Optimizing a nanobody against a DUF4274 domain-containing protein

The target is a DUF4274 domain-containing protein from Erythrobacter sp. SG61-1L.

Target sequence: MSAAAFALTGTSAAAADNLDCMSRPFEAGDQEVVDGFVRDFDLVEWSVTGGGEVLADVMNARADMCAIEFGWSDEAGTDAFLWLIGGFLEQGLKANAPISAEEIGRLEASFAAADEARLLRSMGPQIDPDFYGTAEPSDDDLIYLGGLLENSGVAATDENATFTGALLAARLTRIHWARVFAKN

Starting nanobody, numbered sequentially like the target: QVQLQESGGGLVQAGGSLRLSCAASGRTSSIRVMGWFRQAPGKEREFVAAIITLVQFTKYVDSVKGRFTISRDNSKNTVYLEMNSLKPEDTAVYYCGAERRKYRIDTDESGYDYWGQGTQVTVSS

Predicted starting complex, target first:
Amino acid sequence: MSAAAFALTGTSAAAADNLDCMSRPFEAGDQEVVDGFVRDFDLVEWSVTGGGEVLADVMNARADMCAIEFGWSDEAGTDAFLWLIGGFLEQGLKANAPISAEEIGRLEASFAAADEARLLRSMGPQIDPDFYGTAEPSDDDLIYLGGLLENSGVAATDENATFTGALLAARLTRIHWARVFAKN
Amino acid sequence: QVQLQESGGGLVQAGGSLRLSCAASGRTSSIRVMGWFRQAPGKEREFVAAIITLVQFTKYVDSVKGRFTISRDNSKNTVYLEMNSLKPEDTAVYYCGAERRKYRIDTDESGYDYWGQGTQVTVSS
Repeated sequence: MSAAAFALTGTSAAAADNLDCMSRPFEAGDQEVVDGFVRDFDLVEWSVTGGGEVLADVMNARADMCAIEFGWSDEAGTDAFLWLIGGFLEQGLKANAPISAEEIGRLEASFAAADEARLLRSMGPQIDPDFYGTAEPSDDDLIYLGGLLENSGVAATDENATFTGALLAARLTRIHWARVFAKN
Repeated sequence: QVQLQESGGGLVQAGGSLRLSCAASGRTSSIRVMGWFRQAPGKEREFVAAIITLVQFTKYVDSVKGRFTISRDNSKNTVYLEMNSLKPEDTAVYYCGAERRKYRIDTDESGYDYWGQGTQVTVSS
């Protein structure tokens, strides 16, 4: 049995695994930071000023721990961090939504029925400009994205459109960064 | 190599506003933090604000909280510093810095690998 046991570490160029580590229960103090972020999330305030300094520290500590435990490359650790924030943003958006849980379900059904590759092409530059480039969405892409809200039957107010775009972006962030993580 | 170019500096009266921009070019993949430092005459370069790229996690030095806002346009690799309620003590050369290794905001200049040439901000009383 030679060095084969040592080859079970994450020292090779093999794809990263165990992204679930990022989602493990947090210690009570850190969980309170996460819960506070989700509970108090305000999309308008977030869009203008940002914030989340304490949450970012909690997330970085978790990424460091998971990277040590599972042998993640630096690149995989950053992908996992971005995957995790997509999840917390989604949770914060839903917890503070301007629409009902039933209406959110209709939006999500609209997202699931949509052409995912087109969604990623359209919103990808704000999610991962190195992968998708920096081009603005075309007018046809903007019409397609607007159709998601319309097709859901949720009222097309400015507030609901803003929420819909943010929820879709958070969803696509999780999808994209999980895929990039798996390649590292 | 990453190149950073600041713009938007100038002369403004106390109480006024300026918007600084920092455009990143070159090998910008994996830039994880972008931030602003400033250096007043006779002083060391000091942290002002930074943002973790691709998300809106931000940090500010206490003296600018509530007056300055950092933001990023992810699709353009550009970071902005909106400076409001400017004071004479904000007078400095403002430098943009970038870090590629961690999604963690360092307040020490040694945590940043790339720097721009700086842009002068002068606040008259």

All structures and binding effects here come from computation rather than measurement.

The first step tries Q56G+K102R+Y103R, and predicted binding rises. In CDR2, Gly56 gives up the glutamine's contacts with target Trp46 and Ser47 but keeps its backbone hydrogen bond to Gly51. In CDR3, position 102 has no stable partner before or after, while Arg103 loses the tyrosine's contact with target Leu82 and adds a side-chain hydrogen bond to Asn60 and a salt bridge to Asp64. These polar bonds may help, although no mutation can be credited alone. The variant becomes the incumbent, the design to beat.

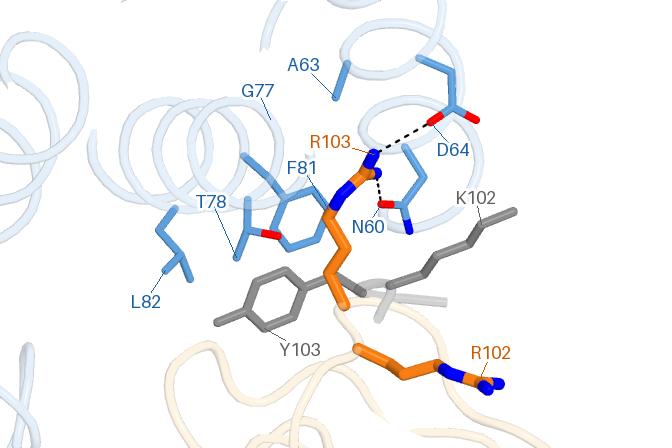
Y103R and K102R near target Asn60, Asp64, Thr78 and Phe81, with old side chains gray, new ones orange and target residues blue. These views use one predicted model apiece and draw its polar contacts as dashes; some don't hold up in repeat predictions, and the text doesn't count them.

With F57Y on the binder, predicted binding falls far below the incumbent's. Phe57 of CDR2 lies against target Gly51, Leu55, Ala56, Met59, Phe81 and Ile85, and the tyrosine variant cannot be placed reliably. Such nonpolar surroundings probably offer the added hydroxyl neither room nor a partner. Phe57 stays.

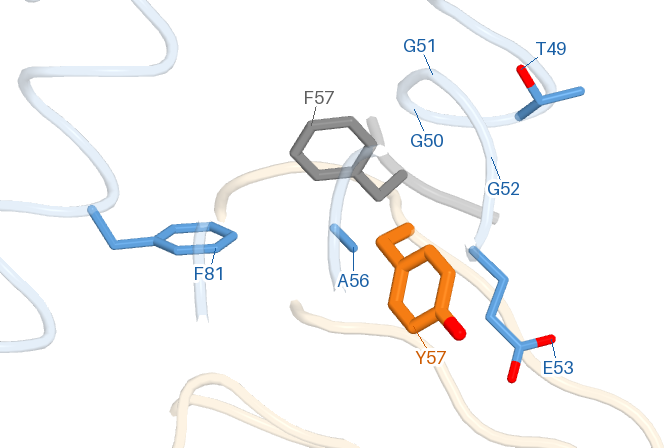
F57Y beside target Gly51, Gly52, Ala56 and Phe81.

If K59R+R104P were made, binding would probably weaken. Arg59 in CDR2 keeps the lysine's salt bridge to target Glu53 and adds one to Asp57. Pro104 in CDR3 still touches target Asn60 but loses the arginine's salt bridge to Asp64. That loss, or proline's constraint on the loop, may outweigh the gain, and the pair is dropped.

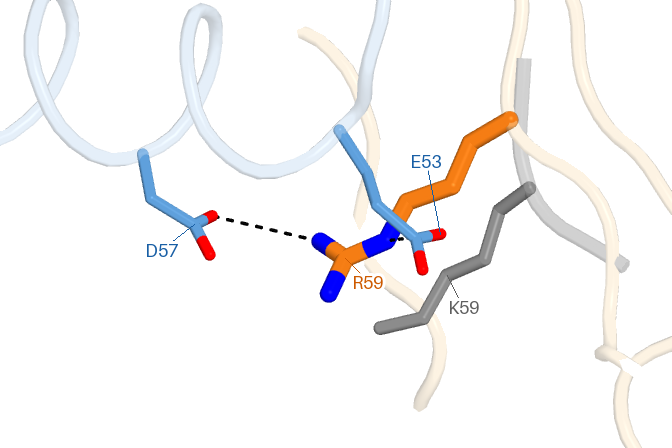
K59R with target Glu53 and Asp57.

Once L54Q+G56L is in place, the binder is predicted to hold the target much more loosely. In the incumbent's CDR2, Leu54 rests on target Pro129 and Trp177, and Gly56 bonds to Gly51 through its backbone. The variant has no dependable bound structure, so either the polar amide at 54 or the bulk at 56 could be responsible. Neither is kept.

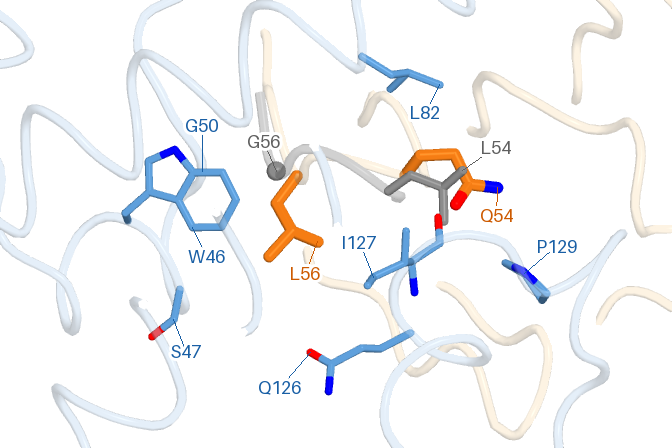
L54Q and G56L among target Trp46, Gly50, Leu82 and Pro129.

The next step tries F57W, and modelled binding drops sharply, leaving the incumbent unchanged. Tryptophan is aromatic and largely hydrophobic, yet the variant's position on the target is uncertain. Taken with the tyrosine result, this suggests that the site around target Leu55 and Ile85 fits phenylalanine closely and resists a larger or more polar ring.

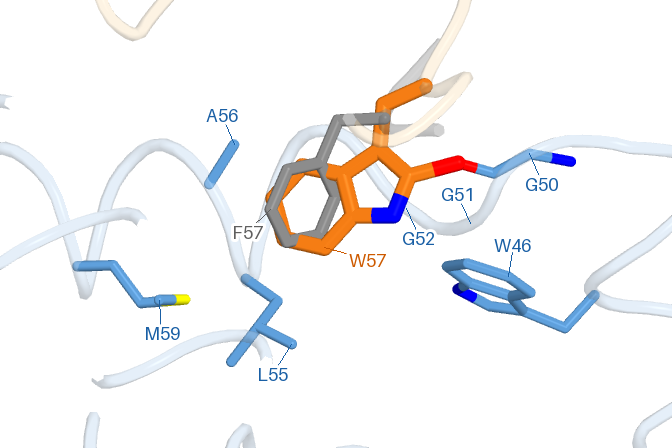
F57W near target Trp46, Leu55, Ala56 and Met59.

With V55Y+R103A on the binder, predicted binding is far down, and the pair is discarded. Val55 of CDR2 had nestled against target Leu82 and Ile85, while Arg103 had engaged Asn60, Asp64, Thr78 and Phe81. No trustworthy complex emerges to show whether crowding at 55 or the shortened side chain at 103 is the cause.

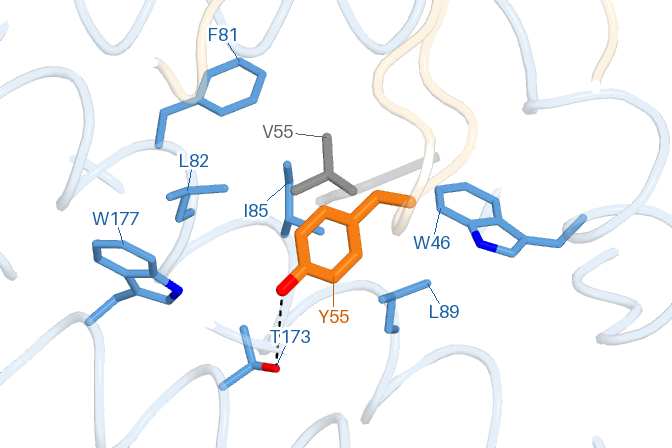
V55Y among target Phe81, Leu82, Ile85 and Trp177.

If L54E+T58G+R103S were made, binding would probably be severely compromised. Glutamate brings a charge to the leucine's nonpolar site by target Pro129 and Trp177. Glycine replaces a CDR2 threonine that only grazes target Thr49, Gly51 and Glu53, and serine is too short for the arginine's salt bridge. The variant's placement is too doubtful to separate these effects, and the incumbent stands.

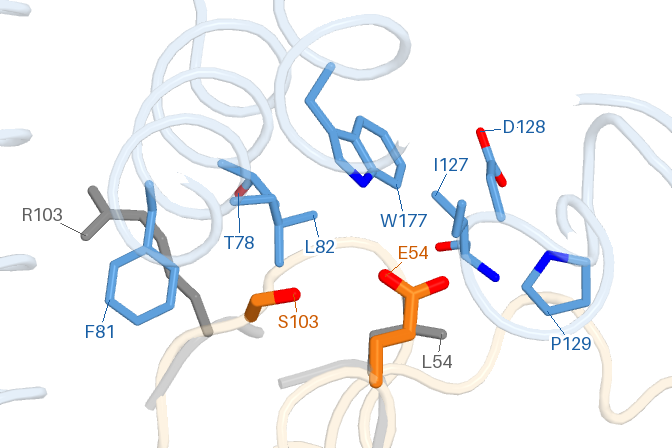
R103S and L54E near target Thr78, Phe81, Pro129 and Trp177.

Once L54K+T58F is introduced, the binder is expected to bind far more weakly, so it too is set aside. There is again no credible bound structure, and the large ring at 58 may contribute. Still, variants with an amide, an acid and a base at 54 have all fared badly, which hints that the surface at target Pro129 and Trp177 prefers a nonpolar partner.

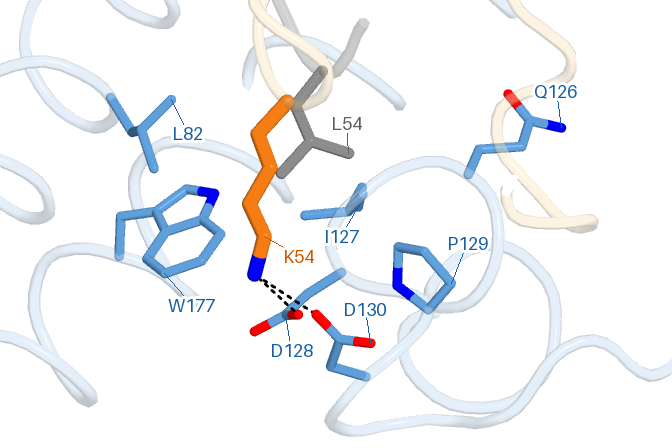
L54K near target Leu82, Pro129, Asp130 and Trp177.

Trying G56S+F57S brings a steep drop in predicted binding, and the incumbent remains. The variant cannot be positioned with any certainty. Ser56 could in principle keep the backbone bond to target Gly51, whereas Ser57 cannot cover the hydrophobic surface that the ring did, making it the likelier cause.

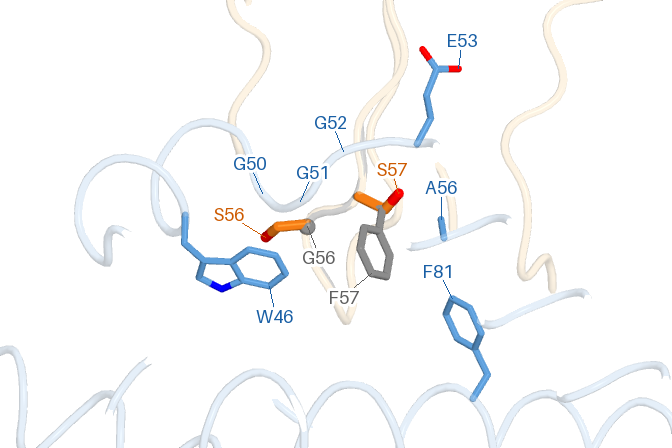
F57S and G56S, laid onto the earlier design's pose, near target Trp46, Gly51, Ala56 and Phe81.

With G56L alone on the binder, predicted binding is down, and Gly56 stays. Leucine preserves the backbone bond to target Gly51 and adds contact with Trp46, so the contacts do not explain the decline. Perhaps this turn of CDR2 benefits from glycine's flexibility. The loss is milder than with L54Q+G56L, implying that Gln54 did harm of its own.

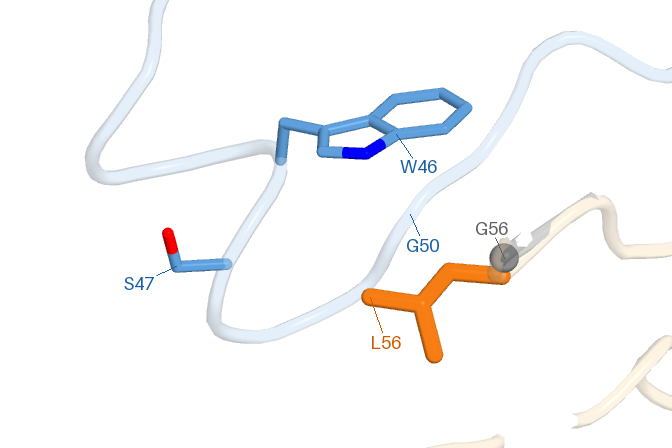
G56L beside target Trp46, Ser47 and Gly50.

If L54I+F57W+T58F were made, binding would probably suffer greatly. All three new CDR2 side chains are hydrophobic, but no convincing complex forms in the model. Since F57W was very damaging alone, little can be learned about Ile54 or Phe58. None is carried forward.

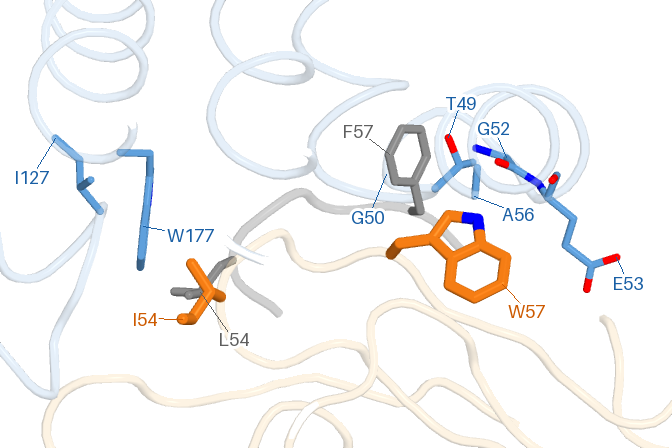
F57W and L54I near target Gly52, Ala56, Ile127 and Trp177.

Once R103A is made by itself, the binder is predicted to bind much more tightly, and this variant becomes the incumbent. Alanine surrenders the salt bridge to target Asp64, keeps the backbone bond to Asn60 and the contact with Phe81, and gains a backbone bond to Thr78. Elsewhere, binder Arg32 meets target Thr78, binder Ile52 meets Phe81, and binder Lys59 switches its salt bridge from Glu53 to Asp57. A small side chain seems to let the loops settle closer to the target's helices, which can be worth more than an ion pair. The result also points to Tyr55 as the trouble in V55Y+R103A.

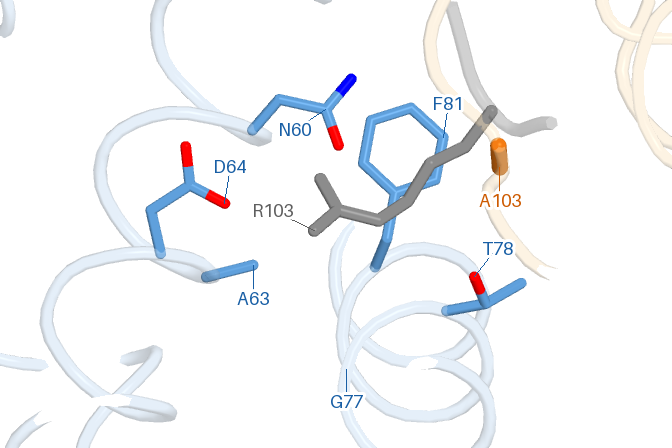
R103A among target Asn60, Asp64, Thr78 and Phe81.

The following step tries T58H+R102L, and computed binding drops. His58 turns the threonine's glancing contact into hydrogen bonds with the backbone of target Thr49 and Gly51, and binder Arg104 gains a bond to the backbone of Asn60. Leu102 touches target Asp74 as the arginine did, but cannot complement its charge. That mismatch may outweigh the new bonds, and the pair is not retained.

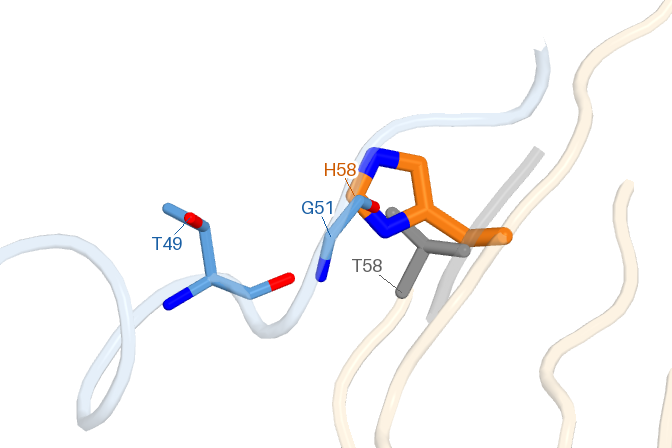
T58H with target Thr49 and Gly51.

With S30G+E109P on the binder, predicted binding is up, giving a new incumbent. Gly30 in CDR1 keeps the serine's backbone bond to target Asp130, position 109 in CDR3 makes no lasting contact in either form, and binder Lys59 loses its salt bridge to Asp57. The contacts do not account for the gain. Proline may stiffen CDR3, or removing a glutamate may ease the approach to an acidic target.

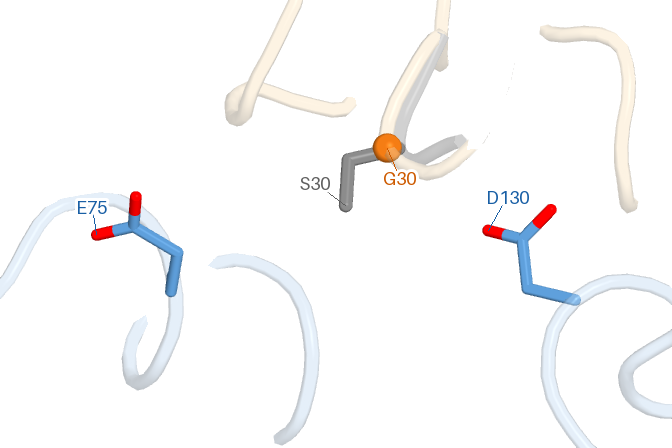
S30G near target Glu75 and Asp130.

If L54A+I105L were made, binding would probably improve. Ala54 loses the leucine's contact with target Pro129 but still touches Leu82 and Trp177, and Leu105 in CDR3 reaches target Glu53, which isoleucine did not. Binder Phe57 leaves target Gly51 and Phe81 for Phe37 and Leu89, binder Thr58 bonds to the backbone of Thr49, and Ala103 loses its bond to Thr78. A smaller nonpolar residue at 54 may let the Phe57 ring sit deeper, though the two mutations are not tested separately. Both join the incumbent.

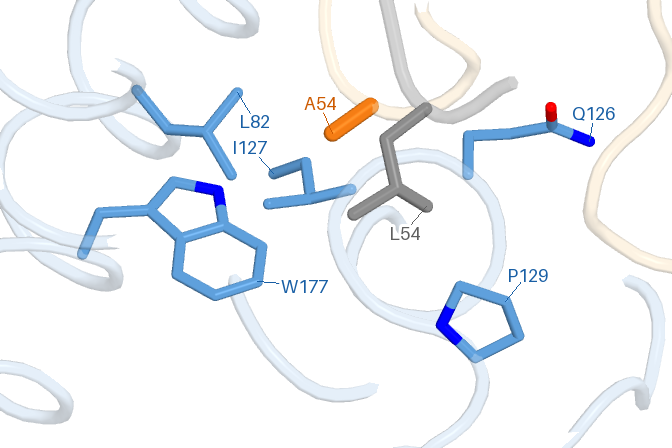
L54A among target Leu82, Pro129 and Trp177.

Once F57S+R102K is in place, the binder is predicted to bind far more loosely, and the incumbent stands. Lys102 preserves the salt bridge that Arg102 now makes with target Asp74, so suspicion falls on Ser57. It trades the ring's contacts with target Phe37, Gly52, Leu55, Ile85 and Leu89 for a hydrogen bond to the backbone of Gly50. Binder Thr58 also loses its bonds to Thr49 and Gly51, and Val55 moves from Leu82 to Trp46, suggesting that the ring anchors its neighbors too.

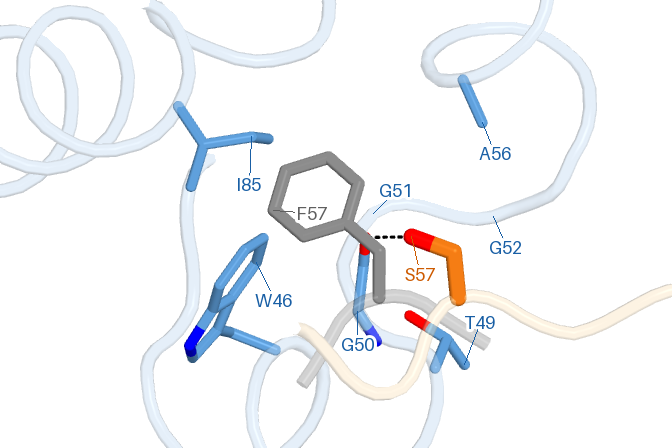
F57S near target Trp46, Gly50, Gly51 and Ile85.

Trying G30P lowers predicted binding, so Gly30 stays. Proline still touches target Asp130, but the backbone hydrogen bond disappears, presumably because proline lacks the amide hydrogen that serine and glycine provide. Binder Arg32 also loses its salt bridge to Asp130. An unfavorable approach between binder Asp73 and target Glu136 is relieved, apparently without making up the difference.

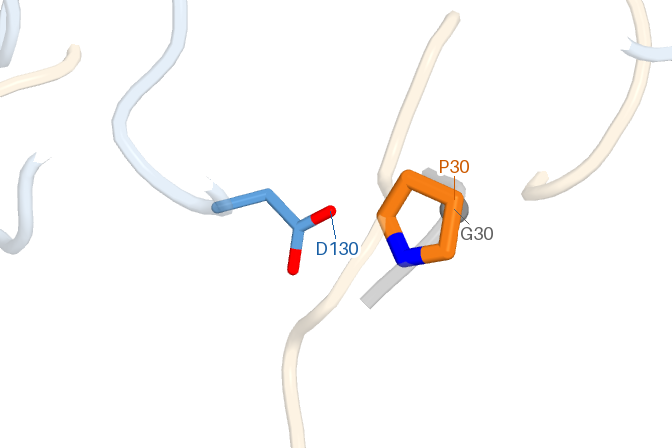
G30P beside target Asp130.

With T28I+R102A on the binder, predicted binding is far down, and neither is adopted. Position 28 in CDR1 only brushes target Asp130 with either side chain. Ala102 loses the salt bridge to target Asp74 and merely skims Thr78. The missing charge is the likelier cause, in keeping with the decline in the Leu102 variant, although neither substitution at 102 is isolated.

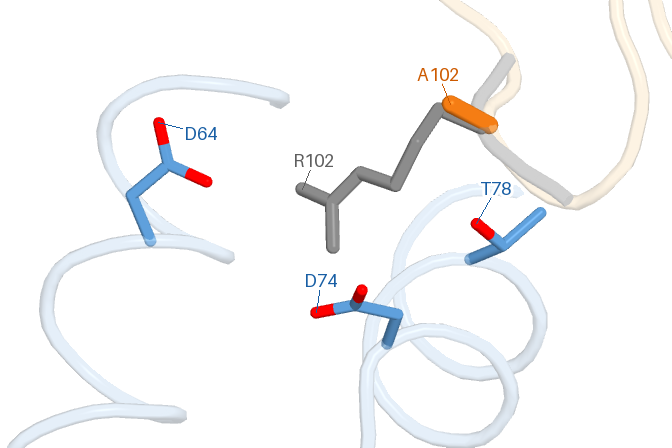
R102A near target Asp64, Asp74 and Thr78.

The best design overall is the incumbent produced by L54A+I105L. It differs from the start by S30G+L54A+Q56G+K102R+Y103A+I105L+E109P, has a confidently modelled interface, and is predicted to bind far better.

Final sequence: QVQLQESGGGLVQAGGSLRLSCAASGRTSGIRVMGWFRQAPGKEREFVAAIITAVGFTKYVDSVKGRFTISRDNSKNTVYLEMNSLKPEDTAVYYCGAERRRARLDTDPSGYDYWGQGTQVTVSS

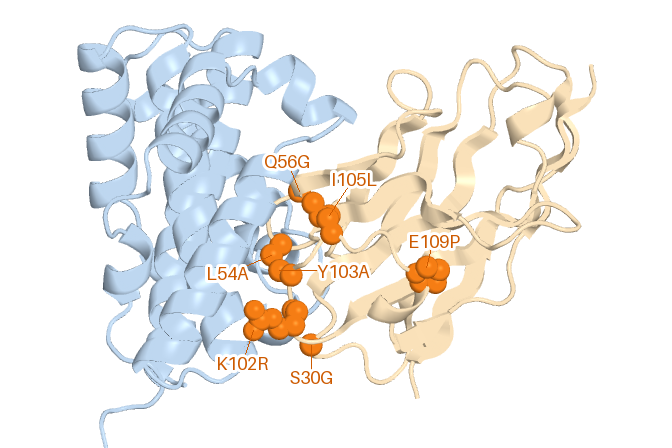
The whole final complex, with the target pale blue, the binder pale orange and side chains that differ from the start as orange spheres.

For this target, the predictions favor a closely fitted hydrophobic center supplied by CDR2. Binder position 57 calls for phenylalanine, set among target Phe37, Leu55, Ile85 and Leu89. Compact nonpolar neighbors suit it: Val55 against target Leu82 and Ile85, and Ala54 against Leu82 and Trp177. Glycine is preferred to leucine at 56, and Thr58 bonds to the target backbone at Thr49 and Gly51. In CDR3, alanine at 103 lies against target Phe81 while its backbone bonds to Asn60.

Around this center, the predictions favor positive side chains facing the target's acids: binder Arg101 and Arg102 at Asp74, Arg104 at Asp64, and Arg32 at Asp130, which also bonds to the backbone of Gly30. Framework residues 73 to 76 extend the interface to target Gln126 and Glu136, though no step tests them.

The predictions argue against enlarging or removing the ring at 57 and against proline at 30. Less directly, they disfavor a bulky residue at 55, a polar or charged one at 54, and loss of the positive charge at 102 or 104. Extra contacts alone do not ensure better modelled binding, and at 103 a small side chain does far better than one that makes a salt bridge.